Mutations in an antibody Fv designed against a Lentzea I36 peptidase inhibitor

The target is a Lentzea protein of peptidase inhibitor family I36, or possibly one domain of it.

Target sequence: MNANTARALTAAGMLLAATAVGMIDTSSNTASAITPQRCGFYALNPAQGEKTGGYVHCGNSFILIKYHWSTGSTGTSCIEPWGSRPFFRDGPHRIVNAYYVTTPPNLTGPPGNQRCSVGQPRV

Starting Fv, with each chain numbered sequentially: VH: QVQLVQSGGEVKKPGASVKVSCKASGYNIEDYALSWVRQAPGQGLEWMGWINSFLLLVNYEQKFQGRVTMTTDTSTGTAYMELRSLTSDDTAVYYCARGLGTVFNTRTRNIMAVWGQGTTVTVSS VL: DIQLTQSPDSLAVSLGERATINCKSSQSLYHSAYKINALAWYQQKPGQPPKLLIYWGSTRHSGVPDRFSGSGSGTDFTLTISSLQAEDVAVYYCQQLNPMSMTFGGGTKVDIK

In silico complex, binder last:
């Protein structure tokens, strides 16, 4: 169990979609493969425990991304300016693609201090 | 209390590699981005790159691409920076620095609030 | 790549007087979504690591004395020490905070006249 509850909360959009697996990876991958950061979708090959990849947003606006599971299921996630979204496996399944869509994300909070809402449009 | 303690100074010959360690205490090393910054004698600060251990991503400054490797060992809370193919131009004090906010706070994660004591690397023939 | 130019390279200021350090960026550092400037200021005393003073262009880090202030926006930024103290003798660096490449200014050495 992670001691930092803020980590779990800030990844909520993707973690809510990815938490179906009852198996916890207890093996340490502390000397894991490290990927050069680039914008957009990335995959960890091999996966690092439950972490399978993510999406890196390289822009100064809030965006909505659409992601695809290996099963064919889809979802959306809001990402803040310069934010990132980690992806986690669901048993043998993983997110295999993610990309920006033109649909605006739902935001909450006052101007100048907005954040992504919990609920996001489906596209 | 949050602290970064670096490995001791090193003397290297040209062509060798150096691996500097940075032991984090008082926080989980995965939660914060860690930058490496160097300073040649009498010169200014030079950013080398940063590592995000939660997302398993690195950003290297273009000058160091191909020569630098940044890693973490989360079981010991220790970060490493390895610089290869050393020349006399790599003589410097090397610092690790932690972000002000966590990797989830895009406004503050890049602001270097906590610094290690520095590791002097001397490259001489 | 974003270039930062600090001026002057060095200055000497009488104790209790104002010191002004400029940092000019080759590109705007203003981030409209958060309404902040992606610029920080650091102080470095001899034999010590840098110490964070100011972030977001003008926000003072906790524990930094009120005599330190940051101002400016976009491409032009200023660090002001309103009443120079003996302990403020140091080199001061600006840094731009683009997460793809974070560069420092060349530094400004501040001495007591």
């Amino acid at each position: 169990m992670n001691a930092n509850t803020a980590r779990a909360l800030t990844a909520a959009g993707m973690l809510l979609a990815a938490t179906a697996v009852g198996m916890i990876d207890t093996s340490s991958n502390t000397a894991s493969a490290i990927t050069p950061q680039r914008c957009g979708f990335y995959a960890l090959n091999p996966a690092q425990g439950e972490k399978t990849g993510g999406y890196v947003h390289c822009g100064n606006s809030f965006i909505l991304i659409k992601y695809h599971w290996s099963t064919g299921s889809t979802g959306t996630s809001c990402i803040e300016p310069w934010g990132s979204r980690p992806f986690f496996r669901d048993g043998p399944h993983r997110i295999v693609n993610a990309y920006y869509v033109t649909t605006p994300p739902n935001l909450t909070g006052p101007p100048g201090n907005q954040r992504c809402s919990v609920g996001q449009p489906r596209v | 209390q949050v602290q970064l303690v670096q490995s001791g100074g090193e003397v290297k010959k040209p062509g060798a590699s150096v691996k500097v360690s940075c032991k984090a205490s008082g926080y989980n090393i995965e939660d914060y981005a860690l930058s490496w910054v160097r300073q040649a004698p009498g010169q200014g600060l030079e950013w080398m790159g940063w590592i995000n251990s939660f997302l398993l991503l690195v950003n290297y400054e273009q000058k160091f691409q191909g020569r630098v490797t940044m890693t973490t060992d989360t079981s010991t809370g220790t970060a490493y920076m390895e610089l290869r193919s050393l020349t006399s131009d790599d003589t410097a004090v090397y610092y690790c620095a932690r972000g002000l906010g966590t990797v989830f706070n895009t406004r503050t994660r890049n602001i270097m609030a906590v610094w290690g004591q520095g590791t002097t690397v001397t490259v001489s023939s | 790549d974003i270039q930062l130019t600090q001026s002057p390279d060095s200055l000497a200021v009488s104790l209790g007087e104002r010191a002004t350090i400029n940092c000019k960026s080759s590109q705007s550092l203003y981030h409209s979504a958060y309404k902040i400037n992606a610029l920080a200021w650091y102080q470095q005393k001899p034999g010590q690591p840098p110490k964070l003073l100011i972030y977001w262009g003008s926000t003072r880090h906790s524990g930094v004395p009120d005599r330190f202030s940051g101002s400016g926006s976009g491409t032009d930024f200023t660090l002001t020490i309103s009443s120079l103290q003996a302990e403020d003798v140091a080199v001061y660096y600006c840094q731009q905070l683009n997460p793809m490449s974070m560069t420092f200014g060349g530094g400004t050495k501040v001495d007591i006249k």

All structures and binding outcomes described here are computational predictions, and none has been measured.

Variant 1. Heavy leucine 57 is changed to glutamate. The leucine, in CDR-H2, rests against target Thr35, Gln37 and Tyr42. Our model suggests that the mutation severely hinders recognition of the target. No reliable complex emerges, possibly because a carboxylate is costly to bury where the leucine lay. The starting design remains the parent sequence.

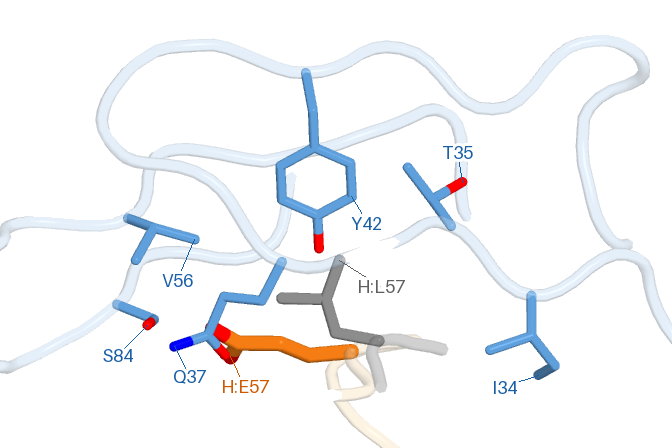
Heavy leucine 57 to glutamate, overlaid on the parent pose near target Thr35, Gln37 and Tyr42, with the old side chain gray, the new one orange and target residues blue. Each close-up shows one of several predicted models, with close polar atoms joined by dashes; some don't hold up in repeat predictions, and the text doesn't count them.

Variant 2. Heavy leucine 55, which touches target Pro86 and hydrogen-bonds through its backbone to Tyr42, becomes threonine. The variant's predicted affinity is much lower than that of the parent sequence, and its placement on the target is uncertain. The shorter, more polar threonine probably covers the proline ring poorly.

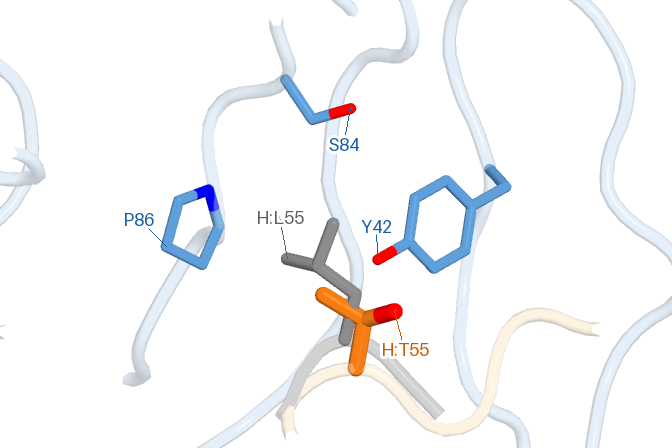
Heavy leucine 55 to threonine, overlaid on the parent pose beside target Tyr42, Ser84 and Pro86.

Variant 3. Two mutations are combined: heavy phenylalanine 54 to tyrosine and light tyrosine 34 to tryptophan. Heavy Phe54 contacts target Pro86 and makes a backbone hydrogen bond to Lys51, while light Tyr34, in CDR-L1, lies on target Pro81. In the modelled complex, the pair is roughly affinity-neutral and is not retained. Heavy Tyr54 keeps the hydrogen bond but leans on Lys51 instead of Pro86, and light Trp34 spreads over target Phe62, Glu80 and Pro81. Both sites may accept other aromatic rings, although opposing effects could also cancel.

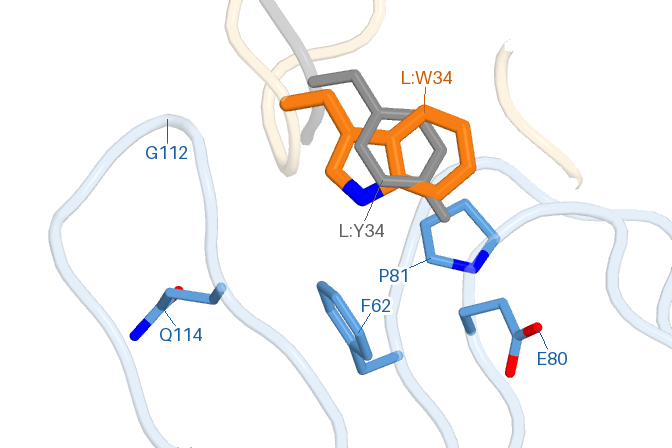
Light tyrosine 34 to tryptophan, with target Phe62, Glu80 and Pro81.

Variant 4. Heavy valine 58 is changed to isoleucine, and heavy arginine 109 to tryptophan. The valine touches target Ile34 and forms main-chain hydrogen bonds with Thr35 and Gln37. The arginine, in CDR-H3, hydrogen-bonds to the backbone of target Trp82. Applied to the parent sequence, the mutations are predicted to disfavor binding, and they yield no dependable structure. Isoleucine may crowd the paired backbones, or tryptophan may fail to replace the arginine's bond, but the effects cannot be separated.

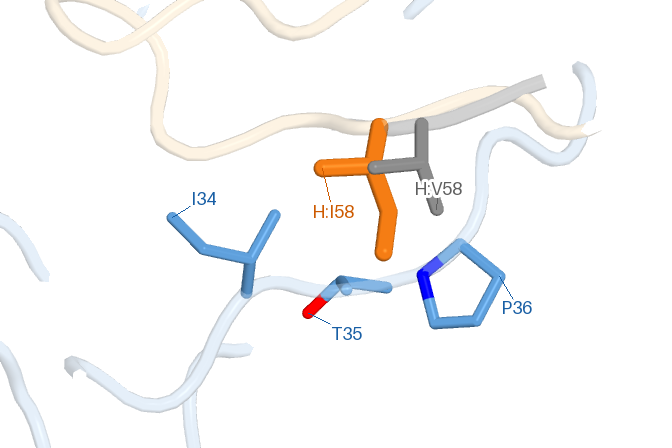
Heavy valine 58 to isoleucine, with target Ile34, Thr35 and Pro36.

Variant 5. This variant carries heavy leucine 55 to glycine and heavy phenylalanine 104 to glycine. Leu55 covers target Pro86, and Phe104, in CDR-H3, lies against target Arg7. The model suggests that recognition is greatly impaired, and it finds no convincing binding mode. Removing two hydrophobic side chains probably sacrifices packing and loosens both loops, though the share of each is unknown.

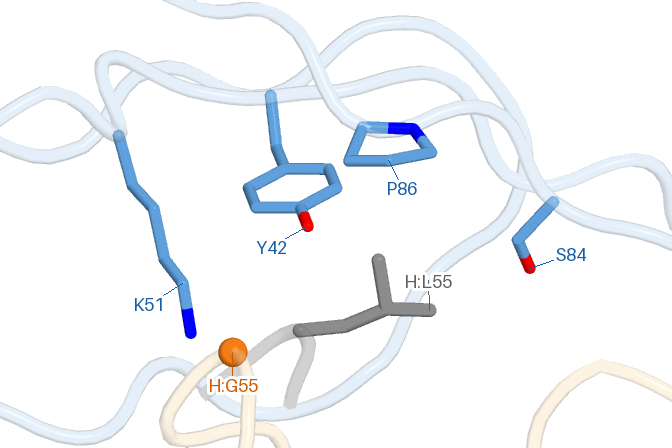
Heavy leucine 55 to glycine, overlaid on the parent pose near target Tyr42, Ser84 and Pro86.

Variant 6. Light tyrosine 34, whose ring meets target Pro81, is changed to aspartate. Computed affinity falls far below that of the parent sequence, and the complex is poorly defined. Aspartate offers the proline little nonpolar surface and may also be repelled by neighboring target Glu80.

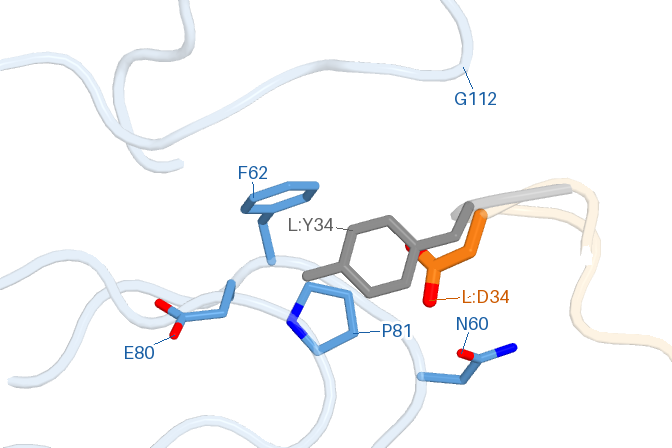
Light tyrosine 34 to aspartate, overlaid on the parent pose near target Phe62, Glu80 and Pro81.

Variant 7. Heavy threonine 106 is changed to serine. This CDR-H3 residue presses against target Glu80 and hydrogen-bonds to the backbone of Pro81. For the binder in complex with the target, the mutation is predicted to be affinity-enhancing. Serine preserves the bond and now packs against target Trp82, while light Tyr34 gains contact with target Phe62. Losing the methyl group may let the hydroxyl-bearing residue settle more closely against this loop. The variant becomes the parent sequence.

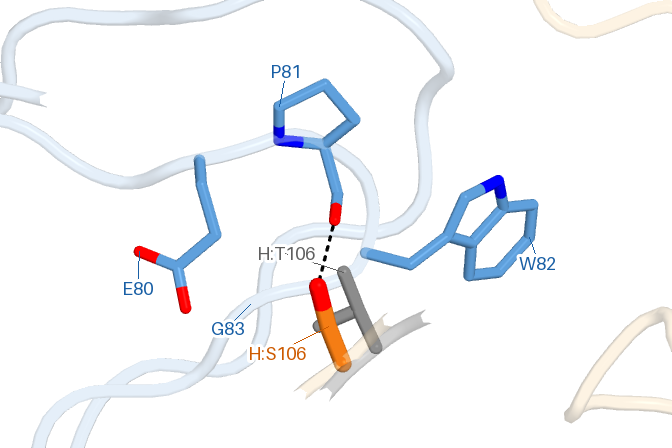
Heavy threonine 106 to serine, with target Glu80, Pro81 and Trp82.

Variant 8. Heavy valine 58, which contacts target Ile34 and pairs with the main chain of Thr35 and Gln37, becomes glutamate. On the new parent sequence, this mutation strongly disfavors binding in the model, leaving no trustworthy pose. Glutamate could in principle make the same backbone bonds, so the likelier problem is a longer, charged side chain beside the nonpolar Ile34.

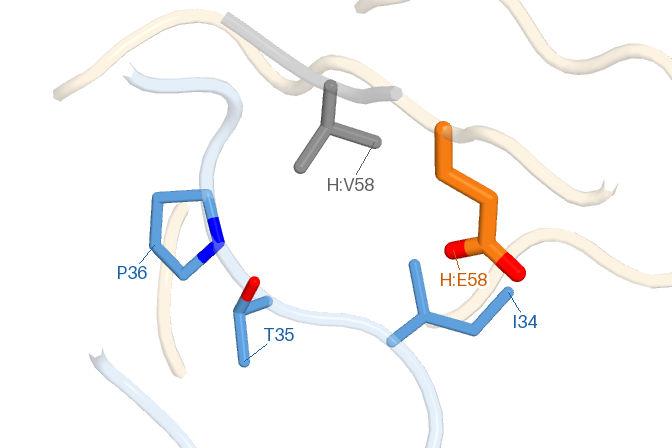
Heavy valine 58 to glutamate, with target Ile34, Thr35 and Pro36.

Variant 9. Light proline 99, in CDR-L3, sits against target Trp82 and is changed to leucine. Our model suggests that this sharply weakens recognition, and the Fv cannot be positioned with confidence. Since leucine is also hydrophobic, the loss may reflect proline's compact fit against the indole ring or its restraint of the loop.

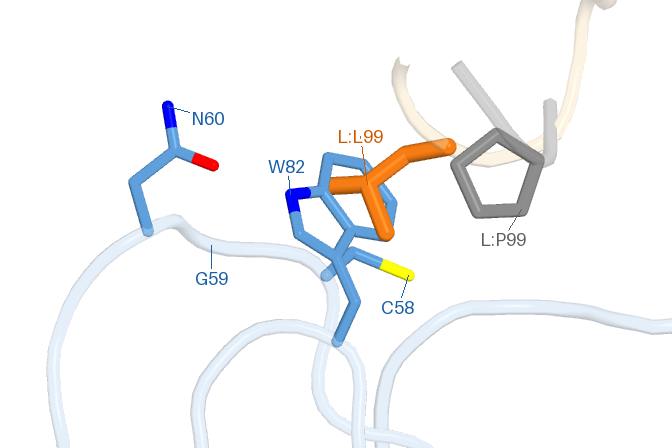
Light proline 99 to leucine, overlaid on the parent pose near target Cys58, Asn60 and Trp82.

Variant 10. Heavy arginine 107 is changed to tyrosine. In the parent sequence, this CDR-H3 arginine only grazes target Asn113. The variant's expected affinity is much lower, and no credible complex is obtained. So faint a contact does not explain the result, although the arginine's charge or flexibility may matter.

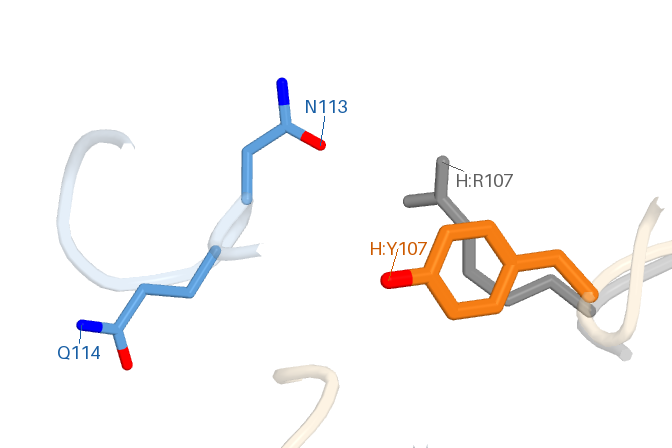
Heavy arginine 107 to tyrosine, overlaid on the parent pose beside target Asn113 and Gln114.

Variant 11. Heavy isoleucine 51, a CDR-H2 residue touching target Ile34, is changed to tyrosine. In the computed complex, this is an affinity-reducing mutation. The tyrosine makes no consistent target contact, and heavy Leu56 also loses Ile34. Light Met100 picks up target Gln37 and Cys58, apparently without compensating. The bulky ring probably disturbs the aliphatic cluster around Ile34.

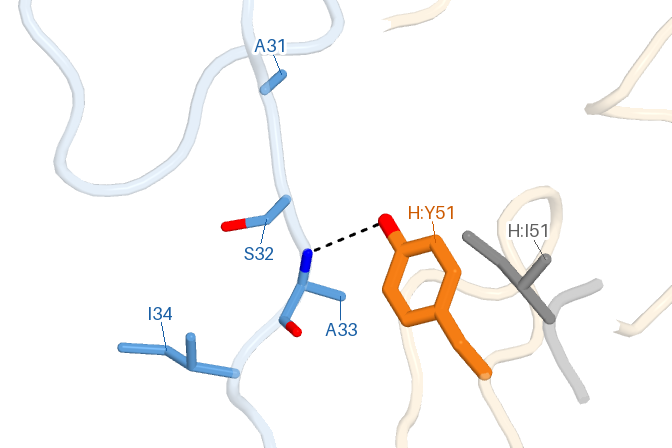
Heavy isoleucine 51 to tyrosine, with target Ala31, Ala33 and Ile34.

Variant 12. Heavy leucine 56 is changed to phenylalanine. The leucine contacts target Ile34, Leu44, Gln48 and Lys51, and shares a main-chain hydrogen bond with Thr35. Applied to the parent sequence, the mutation is predicted to be about binding-neutral, so leucine stays. Phenylalanine maintains all these interactions, and heavy Phe54 adds packing against target Lys51. The site seems to have room for a larger hydrophobic group without rewarding it.

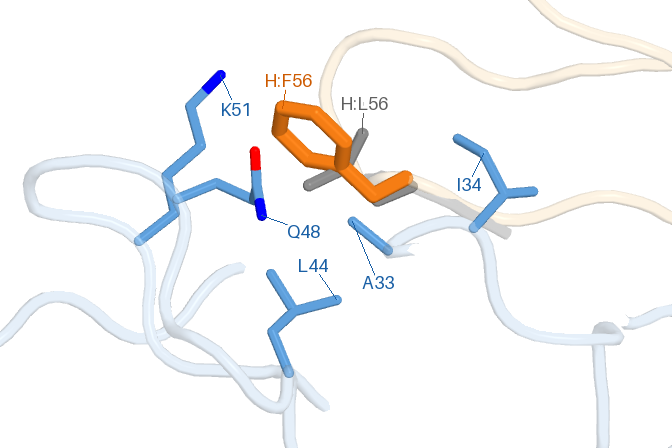
Heavy leucine 56 to phenylalanine, with target Ile34, Leu44, Gln48 and Lys51.

Variant 13. Heavy leucine 55 to phenylalanine is combined with light histidine 31 to glutamine. The leucine touches target Pro86, and the histidine, in CDR-L1, packs against and hydrogen-bonds to target Asn60. The model suggests that the pair enhances recognition. Heavy Phe55 retains the backbone bond to target Tyr42 and extends across the strand residues Ser84, Arg85 and Pro86, whereas light Gln31 merely brushes target Asn60 and Trp82. Heavy Trp50 replaces heavy Asn59 in contacting target Gln37. Broader coverage of the strand is a plausible explanation, but neither mutation is tested alone. Both enter the parent sequence.

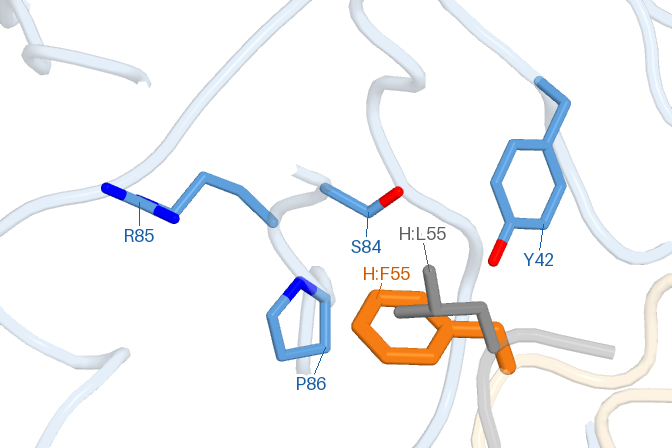
Heavy leucine 55 to phenylalanine, with target Tyr42, Ser84, Arg85 and Pro86.

Variant 14. Heavy serine 106, which touches target Trp82 and hydrogen-bonds to the Pro81 backbone, becomes asparagine. Predicted affinity is far lower than for the parent sequence. The hydrogen bond survives, but the Trp82 contact does not. Heavy Phe104 also loses target Arg7, light Tyr34 loses Phe62, and light Met100 loses Trp82. Together with the threonine comparison, this suggests a tight site where extra bulk displaces neighboring loops.

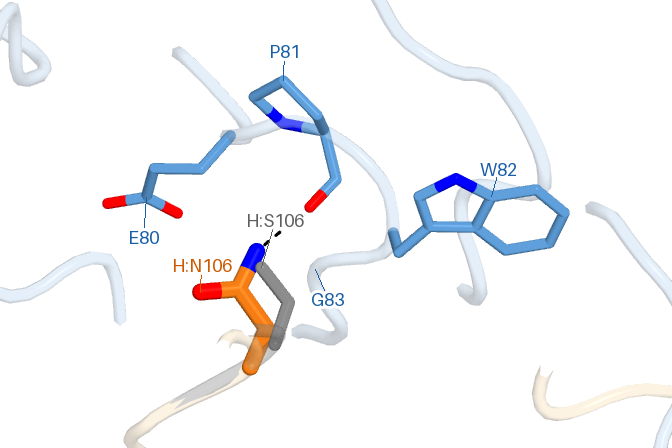
Heavy serine 106 to asparagine, with target Glu80, Pro81 and Trp82.

Variant 15. Heavy phenylalanine 55, lying across target Ser84, Arg85 and Pro86, is changed to arginine. For the modelled complex, this is a strongly affinity-reducing mutation, and the binding geometry is unresolved. Size alone appears insufficient here: arginine trades a nonpolar ring for a positive charge, perhaps unfavorably close to target Arg85.

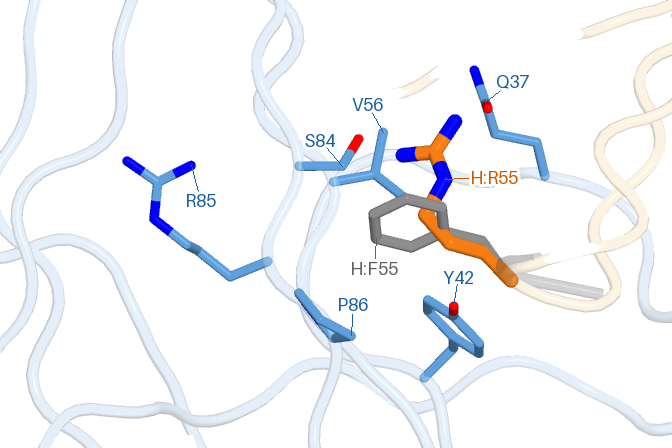
Heavy phenylalanine 55 to arginine, overlaid on the parent pose near target Tyr42, Ser84, Arg85 and Pro86.

Variant 16. The mutations are heavy phenylalanine 55 to leucine and heavy asparagine 105 to serine. Phe55 covers target Ser84 through Pro86, while Asn105, in CDR-H3, has no persistent target contact. Together they are predicted to disfavor binding. Leu55 keeps Pro86 and the backbone bond to Tyr42 but gives up Ser84 and Arg85, and heavy Ser105 likewise makes no lasting contact. This supports a benefit from the phenyl ring, although an indirect effect of the serine cannot be excluded.

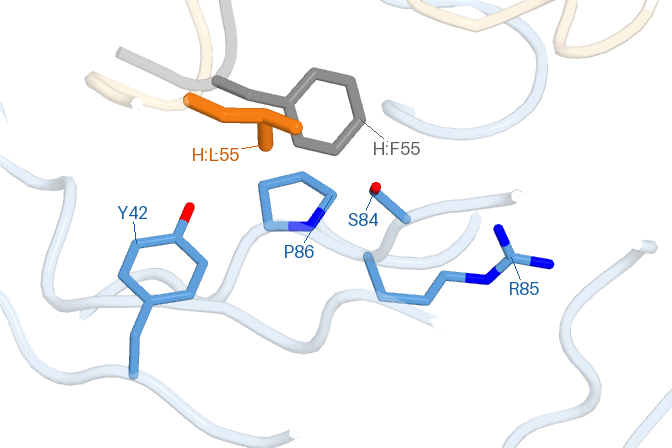
Heavy phenylalanine 55 to leucine, with target Tyr42, Ser84, Arg85 and Pro86.

Variant 17. Light tyrosine 34, now touching target Phe62 and Pro81, is changed to isoleucine. Our model suggests that the mutation improves recognition. Isoleucine keeps both contacts, and heavy Arg107 gains a salt bridge to target Glu80 and a hydrogen bond to the backbone of Gln114. Unlike aspartate, isoleucine preserves nonpolar packing, and being smaller than tyrosine or tryptophan, it may leave room for the arginine to reach Glu80. The mutation is retained.

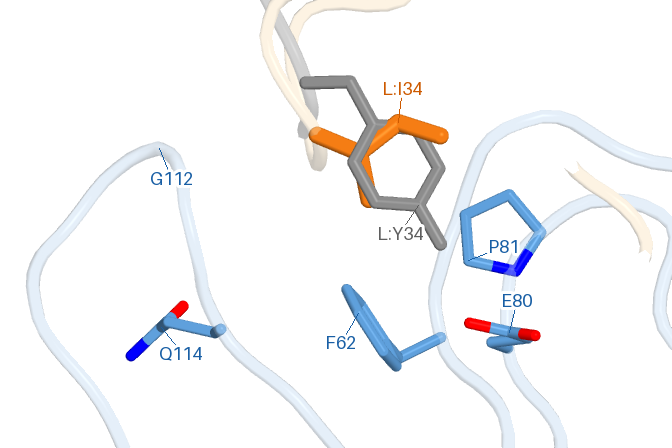
Light tyrosine 34 to isoleucine, with target Phe62, Glu80, Pro81 and Gln114.

Variant 17 is the best design overall, with a confidently modelled interface and much better predicted binding than the starting Fv. It carries heavy leucine 55 to phenylalanine, heavy threonine 106 to serine, light histidine 31 to glutamine and light tyrosine 34 to isoleucine.

Final sequence: VH: QVQLVQSGGEVKKPGASVKVSCKASGYNIEDYALSWVRQAPGQGLEWMGWINSFFLLVNYEQKFQGRVTMTTDTSTGTAYMELRSLTSDDTAVYYCARGLGTVFNSRTRNIMAVWGQGTTVTVSS VL: DIQLTQSPDSLAVSLGERATINCKSSQSLYQSAIKINALAWYQQKPGQPPKLLIYWGSTRHSGVPDRFSGSGSGTDFTLTISSLQAEDVAVYYCQQLNPMSMTFGGGTKVDIK

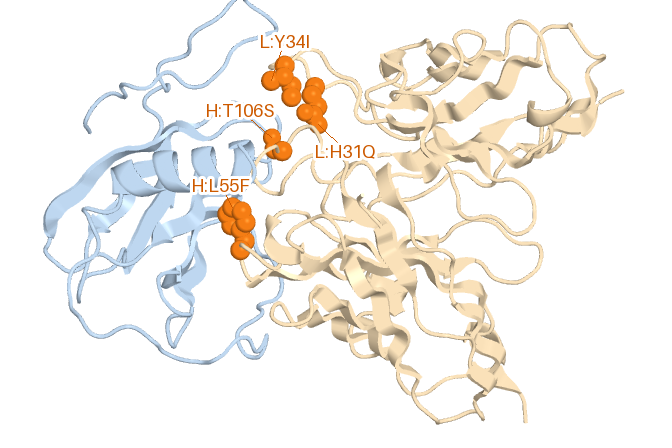
The whole final complex, with the target pale blue, the binder pale orange and side chains that differ from the start shown as orange spheres.

The predictions favor a hydrophobic CDR-H2 whose backbone pairs with target Thr35 and Gln37. Target Ile34 is best served by aliphatic residues at heavy 51 and 58, with leucine or phenylalanine at heavy 56. Heavy Leu57 covers target Tyr42, and heavy 55 appears to prefer a large nonpolar ring over the Ser84 to Pro86 strand. Beside it, heavy Phe54 contacts target Pro86 and Phe88, and heavy Glu30 forms a salt bridge with target Lys51.

Around the target loop from Glu80 to Trp82, the predictions favor compact side chains and well-placed polar groups. These are a small serine at heavy 106, arginine at heavy 107 to pair with Glu80, proline at light 99 against Trp82, and isoleucine at light 34 against Phe62 and Pro81. Heavy Arg109 also bonds to the Trp82 backbone, though its contribution is not isolated.

The models argue against glutamate at heavy 57 or 58, aspartate at light 34, and small or charged residues at heavy 55. They also disfavor added bulk at heavy 51 or 106, and the replacement of heavy Arg107 with tyrosine or light Pro99 with leucine.